# Designing a minibinder for a Dyadobacter lipocalin-like protein

A tyrosine on a target loop stands out at this site, with side chains from two binder helices gathered around it. The target is a lipocalin-like domain-containing protein from Dyadobacter, and the binder has 89 residues. Every structure and binding outcome here is computed, not measured.

Target sequence: MLFKKTVIYILICLATGLTFACDRAAGTPQEAAEMLTASSRWKIEEIAVNDAVTFKDGKMTQQFGGVDFQRYMETVEIKKDGVFSGVFNGESTPFLLKWQITDKNITIGAAEGGSKGEWTVRPDDVRQDSFVMKTRSTAYDYPRMTTIALKFKAER

Starting binder: DLEEIFSSSSSAPALFFFLMPQFGQEDNPEEFEKEFKKMVEFILKNIKKNGKKAKEKIKELIEYLEFFAKRDPKYRKVYEKIIEEVKKQ

Structure prediction before any mutation:
């Protein structure tokens, strides 16, 4: 009697723990990198500019200054050797950037010119099946700050 | 190294738009023009190397440059100068 109830509670706790762990954001940049490199390929799901969704599920929902954001990367791979590999929509040849772990986040950019963290991934934006990479820059609407967020889902 | 990355990378003009955040904090106009022109030249080289749709991709690159010329008055003259150089391609 007590044994059966105890086993049931252990199974419930285990199942609850597994569900929670699968839905949990990364706690550190190192954990984020492990989660990002564990998936073989990530597909763009959503693009937001200053928190306004401009692209979702393969469709433009609004334009950013007349620019077609569908030409942003379609898929990405984050490789354990520090390579970020992306394929733009309508292209077959990947472009290659570098990614690195910092004290606070992950940065993606050109090896020497990109070390300023042009694109960043915060640990709390990384989950088992999704991640968000963001940039903040005045280059898109000087002197105003523009935030661009690219949300990816894992292709398992 | 930018040269190594671009020599093995896609010819898509959208890469230029994706990399623009690295220039948003640059205060030195001469350093901005130097680094920005280098990036544009690498993209142009890759477009020409892939040949197919080169004219279409150059047009797209000009559209991105015009986007920034309208929205970044700090470096508008640099963008306009480079647009004219790219149009000669």
């Amino acid at each position: 009697m007590l044994f059966k109830k105890t086993v049931i509670y252990i199974l419930i706790c285990l199942a609850t723990g597994l569900t929670f762990a699968c839905d949990r954001a990364a706690g550190t940049p190192q954990e984020a990198a492990e989660m990002l490199t564990a998936s073989s390929r990530w597909k763009i799901e959503e693009i937001a500019v200053n928190d306004a969704v401009t692209f979702k599920d393969g469709k433009m929902t609004q334009q950013f200054g007349g620019v077609d954001f569908q030409r942003y990367m379609e898929t990405v791979e984050i490789k354990k050797d520090g390579v970020f590999s992306g394929v733009f929509n309508g292209e077959s040849t990947p472009f290659l950037l570098k990614w690195q772990i910092t004290d606070k986040n992950i940065t993606i950019g050109a090896a020497e010119g990109g070390s300023k963290g042009e694109w960043t991934v915060r640990p709390d934006d990384v989950r088992q099946d999704s991640f968000v990479m963001k940039t903040r820059s005045t280059a898109y609407d000087y002197p105003r700050m523009t935030t661009i967020a690219l949300k990816f889902k894992a292709e398992r | 190294d930018l040269e190594e990355i671009f020599s093995s990378s896609s010819s898509a003009p959208a890469l230029f738009f994706f990399l623009m955040p690295q220039f948003g904090q640059e205060d030195n106009p001469e350093e901005f023009e130097k680094e920005f022109k280098k990036m544009v030249e690498f993209i142009l080289k890759n477009i020409k190397k892939n040949g197919k749709k080169a004219k279409e991709k150059i047009k797209e690159l000009i559209e991105y440059l015009e986007f920034f010329a309208k929205r970044d008055p700090k470096y508008r003259k640099v963008y306009e100068k480079i647009i004219e150089e790219v149009k000669k391609q």

Edits are always to the binder, and each trial modifies the current lead, initially the starting design.

## Trial 1

Problem: Loop residue Asp1 grazes target Ala111, while Gln25, also in a loop, has no steady partner. Are serine in place of Asp1 and glutamate in place of Gln25 worth trying?

Solution: Probably, yes. A gain in binding is predicted, and this becomes the current lead. Glu25 lies against target Lys116 and hydrogen-bonds to target Ser137 and Thr138, while binder Asp27 gains a salt bridge to Lys116. An acid plausibly suits this polar, positive patch, though Ser1 may contribute.

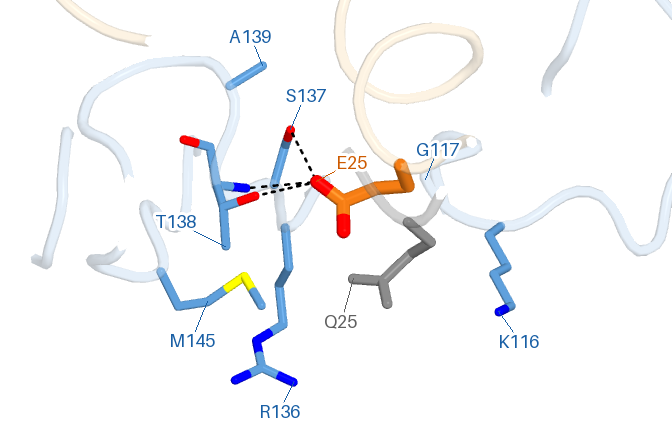
Glutamate in place of Gln25 near target Lys116, Ser137 and Thr138, with the old side chain gray, the new orange and the target blue. Each close-up shows one of several predicted models, with close polar atoms joined by dashes; the text counts only contacts that most of the models share.

## Trial 2

Problem: Ile5 touches target Leu97 and Ala110, Gln22 hydrogen-bonds to Ala110's backbone, Phe23 lacks steady contact, and Pro73 meets target Tyr142. Would valine in place of Ile5, threonine in place of Gln22, tyrosine in place of Phe23 and threonine in place of Pro73 be a step backward?

Solution: No, a predicted step forward, and all four are kept. Thr22 hydrogen-bonds to target Gly117's backbone and joins Tyr23 against target Lys116. Val5 retains its partners, while Thr73 only brushes Tyr142. Better coverage around Lys116 may explain the gain, but no edit is isolated.

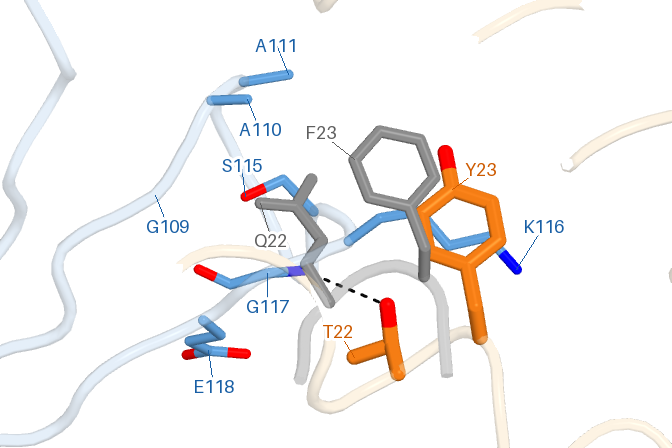
Threonine in place of Gln22 and tyrosine in place of Phe23, near target Ala110, Lys116 and Gly117.

## Trial 3

Problem: Phe67, in helix 4, rests on target Phe64, Gly65, Val67 and Tyr140. Would glutamine in place of Phe67 tighten or loosen the grip?

Solution: Loosen it greatly, the prediction says, so the current lead stays. Gln67 only skims target Gly66 and Val67. A flexible amide probably cannot replace a ring on this largely nonpolar surface.

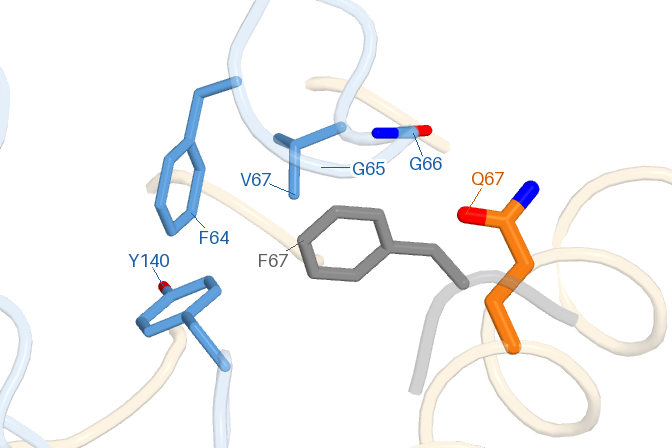
Glutamine in place of Phe67, near target Phe64, Val67 and Tyr140.

## Trial 4

Problem: Leu19 touches target Leu97 and Gly117, Tyr23 meets target Lys116, Lys57 salt-bridges to target Glu91, and Phe68 covers target Ala139 and Tyr140. True or false: arginine in place of Leu19, tryptophan in place of Tyr23, leucine in place of Lys57 and tyrosine in place of Phe68 would favor binding.

Solution: False; predicted binding falls sharply, and the edits are dropped. No reliable complex emerges. Charge beside target Leu97 is one possible cause among several.

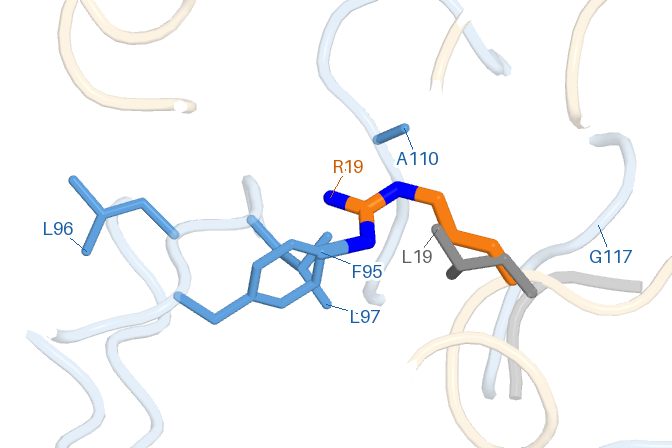
Arginine in place of Leu19, near target Leu97, Ala110 and Gly117.

## Trial 5

Problem: Ser9 touches target Phe95, Ser11 meets target Phe88 and Glu91, Leu15 lies on both phenylalanines, and Glu25 now grazes target Thr138. Are leucine in place of Ser9, arginine in place of Ser11, aspartate in place of Leu15 and threonine in place of Glu25 expected to enhance or reduce affinity?

Solution: They are expected to reduce it greatly and are discarded. The binder's placement becomes uncertain. Burying aspartate against aromatic rings is probably costly, though the other edits may matter.

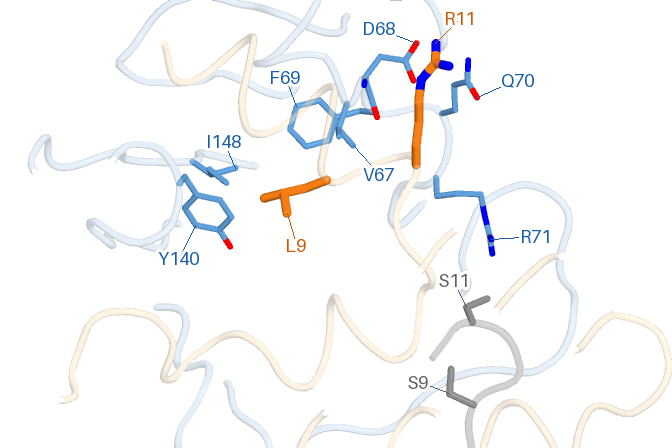
Arginine in place of Ser11 and leucine in place of Ser9, overlaid on the earlier pose with target Phe69, Arg71 and Tyr140.

## Trial 6

Problem: Ser11 hydrogen-bonds to target Glu91, and Lys57 salt-bridges to it while sitting near the like-charged target Arg71. How does a variant with alanine in place of Ser11 and serine in place of Lys57 compare with the current lead?

Solution: Its predicted affinity matches closely, and the current lead stays. Ala11 still touches target Phe88, but both links to Glu91 vanish. They may be worth little, or relief from repulsion may offset their loss.

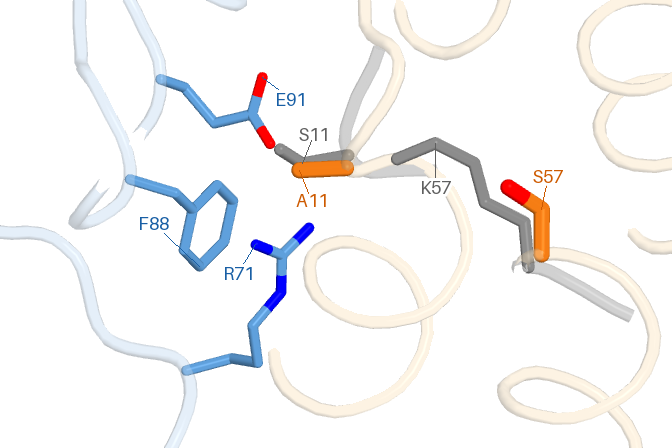
Alanine in place of Ser11 and serine in place of Lys57, near target Arg71, Phe88 and Glu91.

## Trial 7

Problem: Phe67 spans target Phe64, Gly65, Val67 and Tyr140. Is serine in place of Phe67 worth it?

Solution: Probably not; binding is predicted to fall steeply, so phenylalanine stays. The model finds no convincing pose. As with glutamine, the likely problem is lost nonpolar bulk.

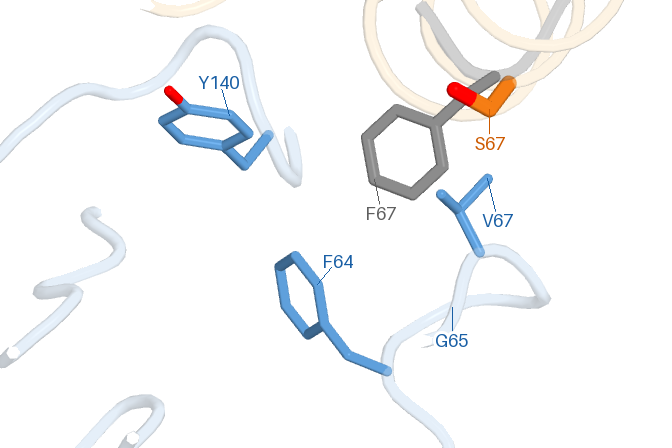
Serine in place of Phe67, overlaid on the earlier pose with target Phe64, Val67 and Tyr140.

## Trial 8

Problem: Val5 and Leu19 share target Leu97, Ser10 hydrogen-bonds to target Glu91, and Ala14 sits against target Arg71 and Phe88. Would glutamate in place of Val5, lysine in place of Ser10, phenylalanine in place of Ala14 and aspartate in place of Leu19 be a step backward?

Solution: Yes, modelled binding worsens greatly, and none is kept. With no trustworthy pose, the causes are conjecture: acids beside Leu97, or crowding at binder position 14.

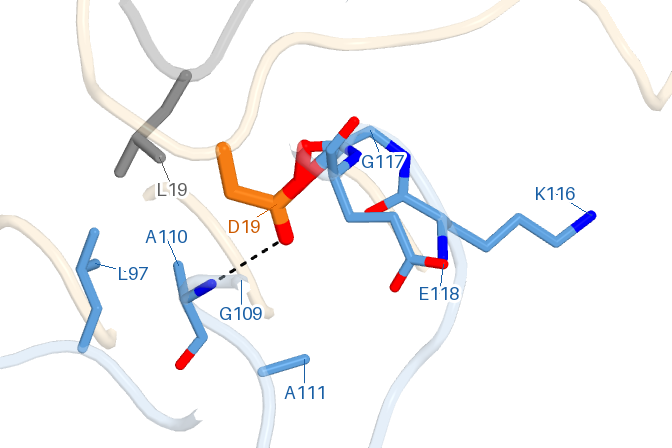
Aspartate in place of Leu19, near target Leu97, Ala110 and Gly117.

## Trial 9

Problem: Phe68, in helix 4, covers target Ala139 and Tyr140. Would leucine in place of Phe68 tighten or loosen the grip?

Solution: It is predicted to loosen it severely and is rejected. No dependable binding position remains. Leucine is also nonpolar, so the ring's size or flat shape probably matters.

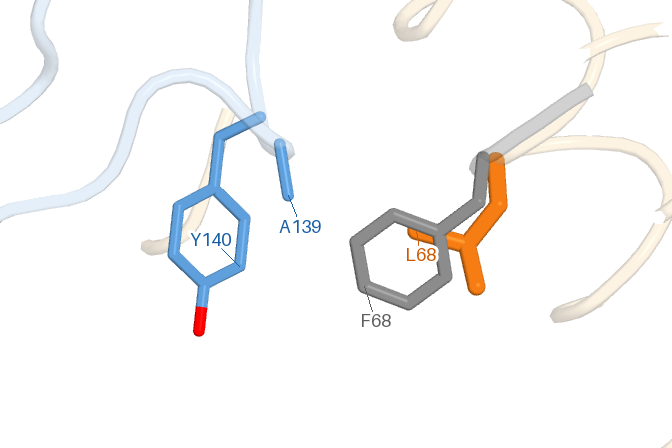
Leucine in place of Phe68, overlaid on the earlier pose with target Ala139 and Tyr140.

## Trial 10

Problem: Phe36, in helix 3, has no steady contact with the target. True or false: leucine in place of Phe36 would favor binding.

Solution: True, by prediction, and this becomes the current lead. Leu36 also stays off the target, and binder Leu19 loses contact with target Leu97. The contacts do not explain the gain; the binder's internal packing might.

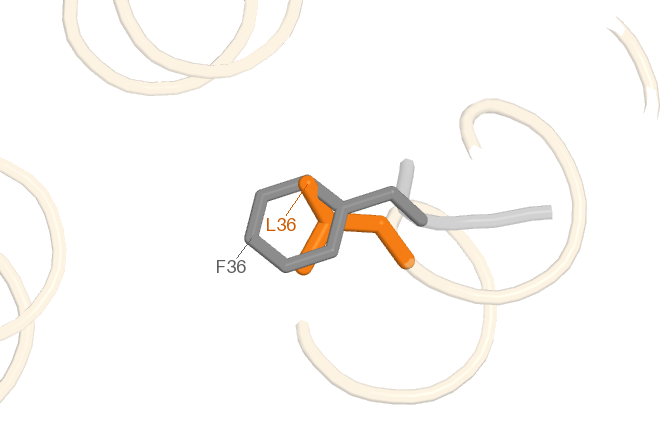
Leucine in place of Phe36, with no target residue close enough to draw.

## Trial 11

Problem: Leu15, in helix 2, lies on target Phe88 and Phe95, and loop residue Lys74 on target Tyr142. Are tryptophan in place of Leu15 and glutamate in place of Lys74 expected to enhance or reduce affinity?

Solution: A large reduction is expected, so both are dropped. The complex cannot be placed with confidence. Tryptophan may be too bulky, or the charge reversal may hurt.

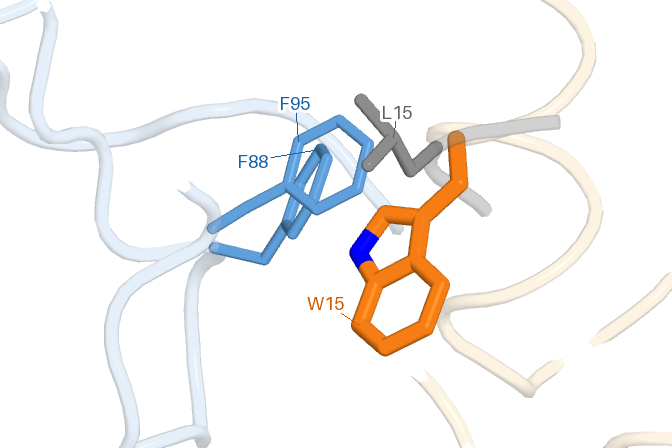
Tryptophan in place of Leu15, near target Phe88 and Phe95.

## Trial 12

Problem: Ala14 touches target Arg71 and Phe88, Phe17 and Phe67 share target Val67 and Tyr140, and Lys74 meets target Tyr142. How does a variant with asparagine in place of Ala14, serine in place of Phe17, lysine in place of Phe67 and arginine in place of Lys74 compare?

Solution: It falls far short in predicted affinity and is set aside. The binder shifts. Asn14 gains a hydrogen bond to target Arg71's backbone and Arg74 keeps its partner, but Ser17 retains only a backbone bond and Lys67 loses contact. Stripping the rings from around Tyr140 probably dominates.

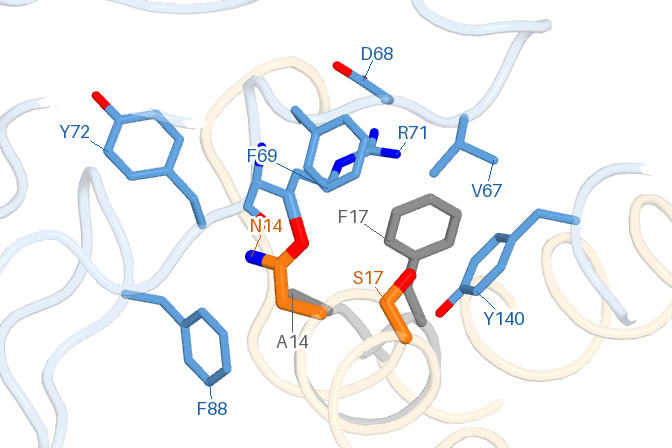
Serine in place of Phe17 and asparagine in place of Ala14, near target Val67, Arg71, Phe88 and Tyr140.

## Trial 13

Problem: Phe18, in helix 2, nestles among target Phe69, Met73, Phe88 and Trp119. Is valine in place of Phe18 worth it?

Solution: Not for binding; little change is expected, and the current lead stays. Val18 loses Phe69 and Met73 but keeps Phe88 and Trp119, including a backbone hydrogen bond to the latter. That may suffice, perhaps helped by binder Leu19 regaining target Leu97.

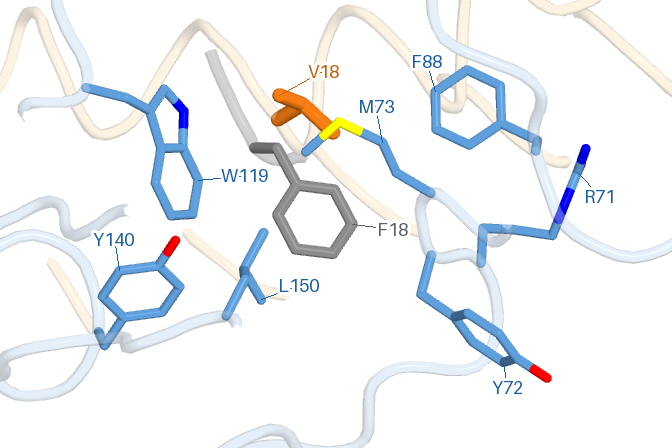
Valine in place of Phe18, near target Met73, Phe88 and Trp119.

## Trial 14

Problem: Pro21 fits against target Ala139 and Tyr140. Leu2 grazes target Ala110, and Glu60 and Tyr64 graze target Arg71. Would arginine in place of Leu2, phenylalanine in place of Pro21, glutamine in place of Glu60 and leucine in place of Tyr64 be a step backward?

Solution: Yes, a large one in predicted binding, so none is kept. The pose shifts, and Phe21 lies on target Lys116 and Gly117 instead. Compact proline may fit better beside Tyr140, though the edits are not separated.

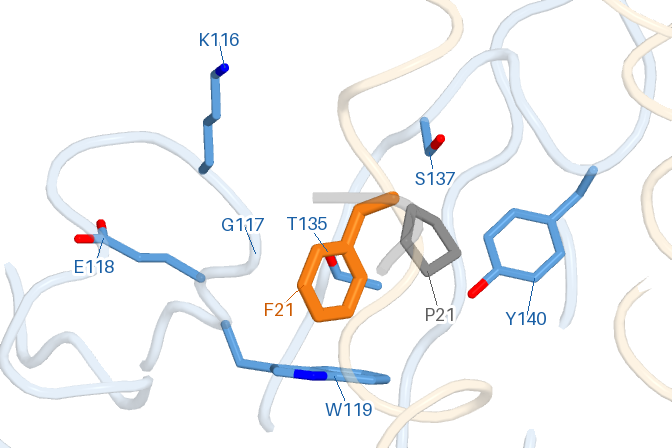
Phenylalanine in place of Pro21, near target Lys116, Gly117 and Tyr140.

## Trial 15

Problem: In the binder's loops, Ser9 touches target Phe95, Ser11 meets target Phe88 and Glu91, Glu25 hydrogen-bonds to target Ser137 and Thr138, and Asp72 touches target Ala139. Would isoleucine in place of Ser9, alanine in place of Ser11, isoleucine in place of Glu25 and serine in place of Asp72 tighten or loosen the grip?

Solution: The modelled grip loosens greatly, and the edits are discarded. The binder moves, and Ile9, Ile25 and Ser72 find no steady partners. Ala11 was tolerated in trial 6, so suspicion falls on the others, especially the loss of Glu25's hydrogen bonds.

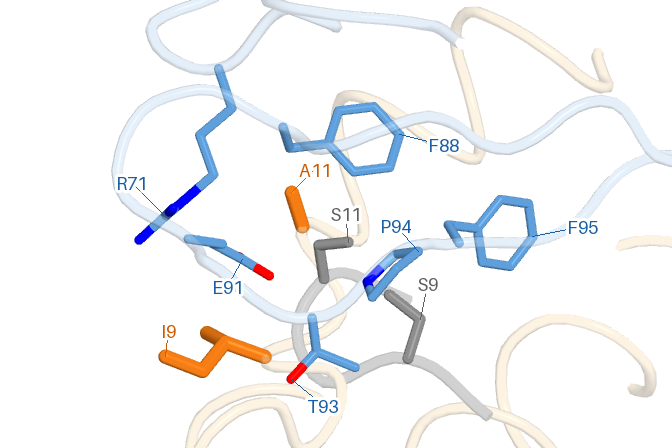
Alanine in place of Ser11 and isoleucine in place of Ser9, near target Phe88, Glu91 and Phe95.

## Trial 16

Problem: Leu2 grazes target Ala110, Phe18 sits by target Phe69 and Trp119, Tyr23 touches target Gly117, and Lys74 meets target Tyr142. True or false: methionine in place of Leu2, leucine in place of Phe18, histidine in place of Tyr23 and leucine in place of Lys74 would favor binding.

Solution: False; they are predicted to disfavor it and are dropped. Met2 reaches target Val83 and Lys98, and His23 hydrogen-bonds to target Thr138, but the pose shifts and binder Pro21 loses its bond to target Ser137. Since valine was tolerated at position 18, the cause may lie elsewhere.

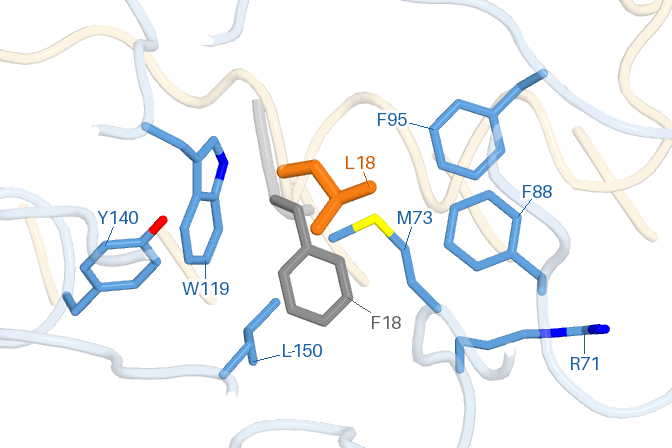
Leucine in place of Phe18, near target Met73, Phe88, Phe95 and Trp119.

## What the predictions favor

The best design comes from trial 10 and carries the edits of trials 1, 2 and 10. Its predicted binding is far better than the starting design's, and its interface is modelled with confidence.

Final binder: SLEEVFSSSSSAPALFFFLMPTYGEEDNPEEFEKELKKMVEFILKNIKKNGKKAKEKIKELIEYLEFFAKRDTKYRKVYEKIIEEVKKQ

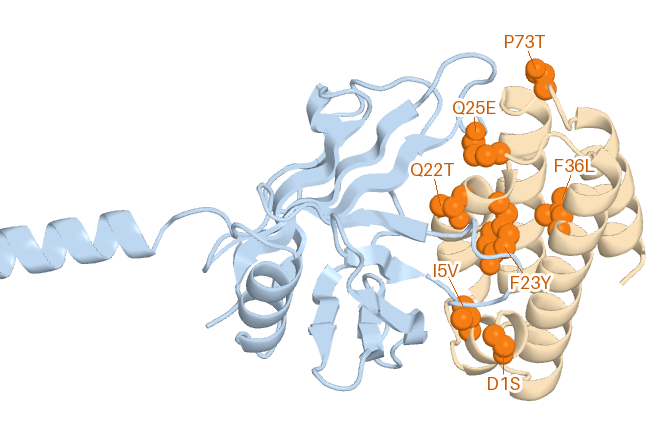
The final complex, with the target pale blue, the binder pale orange and side chains that differ from the start as orange spheres.

The predictions most clearly favor phenylalanine at binder positions 67 and 68, against target Tyr140. Binder Phe17 and Pro21 also meet that ring, while binder Arg71 bonds to the neighboring backbone and salt-bridges to target Asp141.

Evidence from combined edits suggests keeping binder Leu15 on target Phe88 and Phe95, nonpolar side chains at binder positions 5 and 19 near target Leu97, and binder Glu25 beside target Ser137 and Thr138. Binder position 18 accepts phenylalanine or valine, and position 36 does better with leucine than phenylalanine.

The predictions argue for avoiding polar replacements at binder position 67 and leucine at 68 and, less certainly, charges on the nonpolar patches or bulky rings at positions 14, 15 and 21.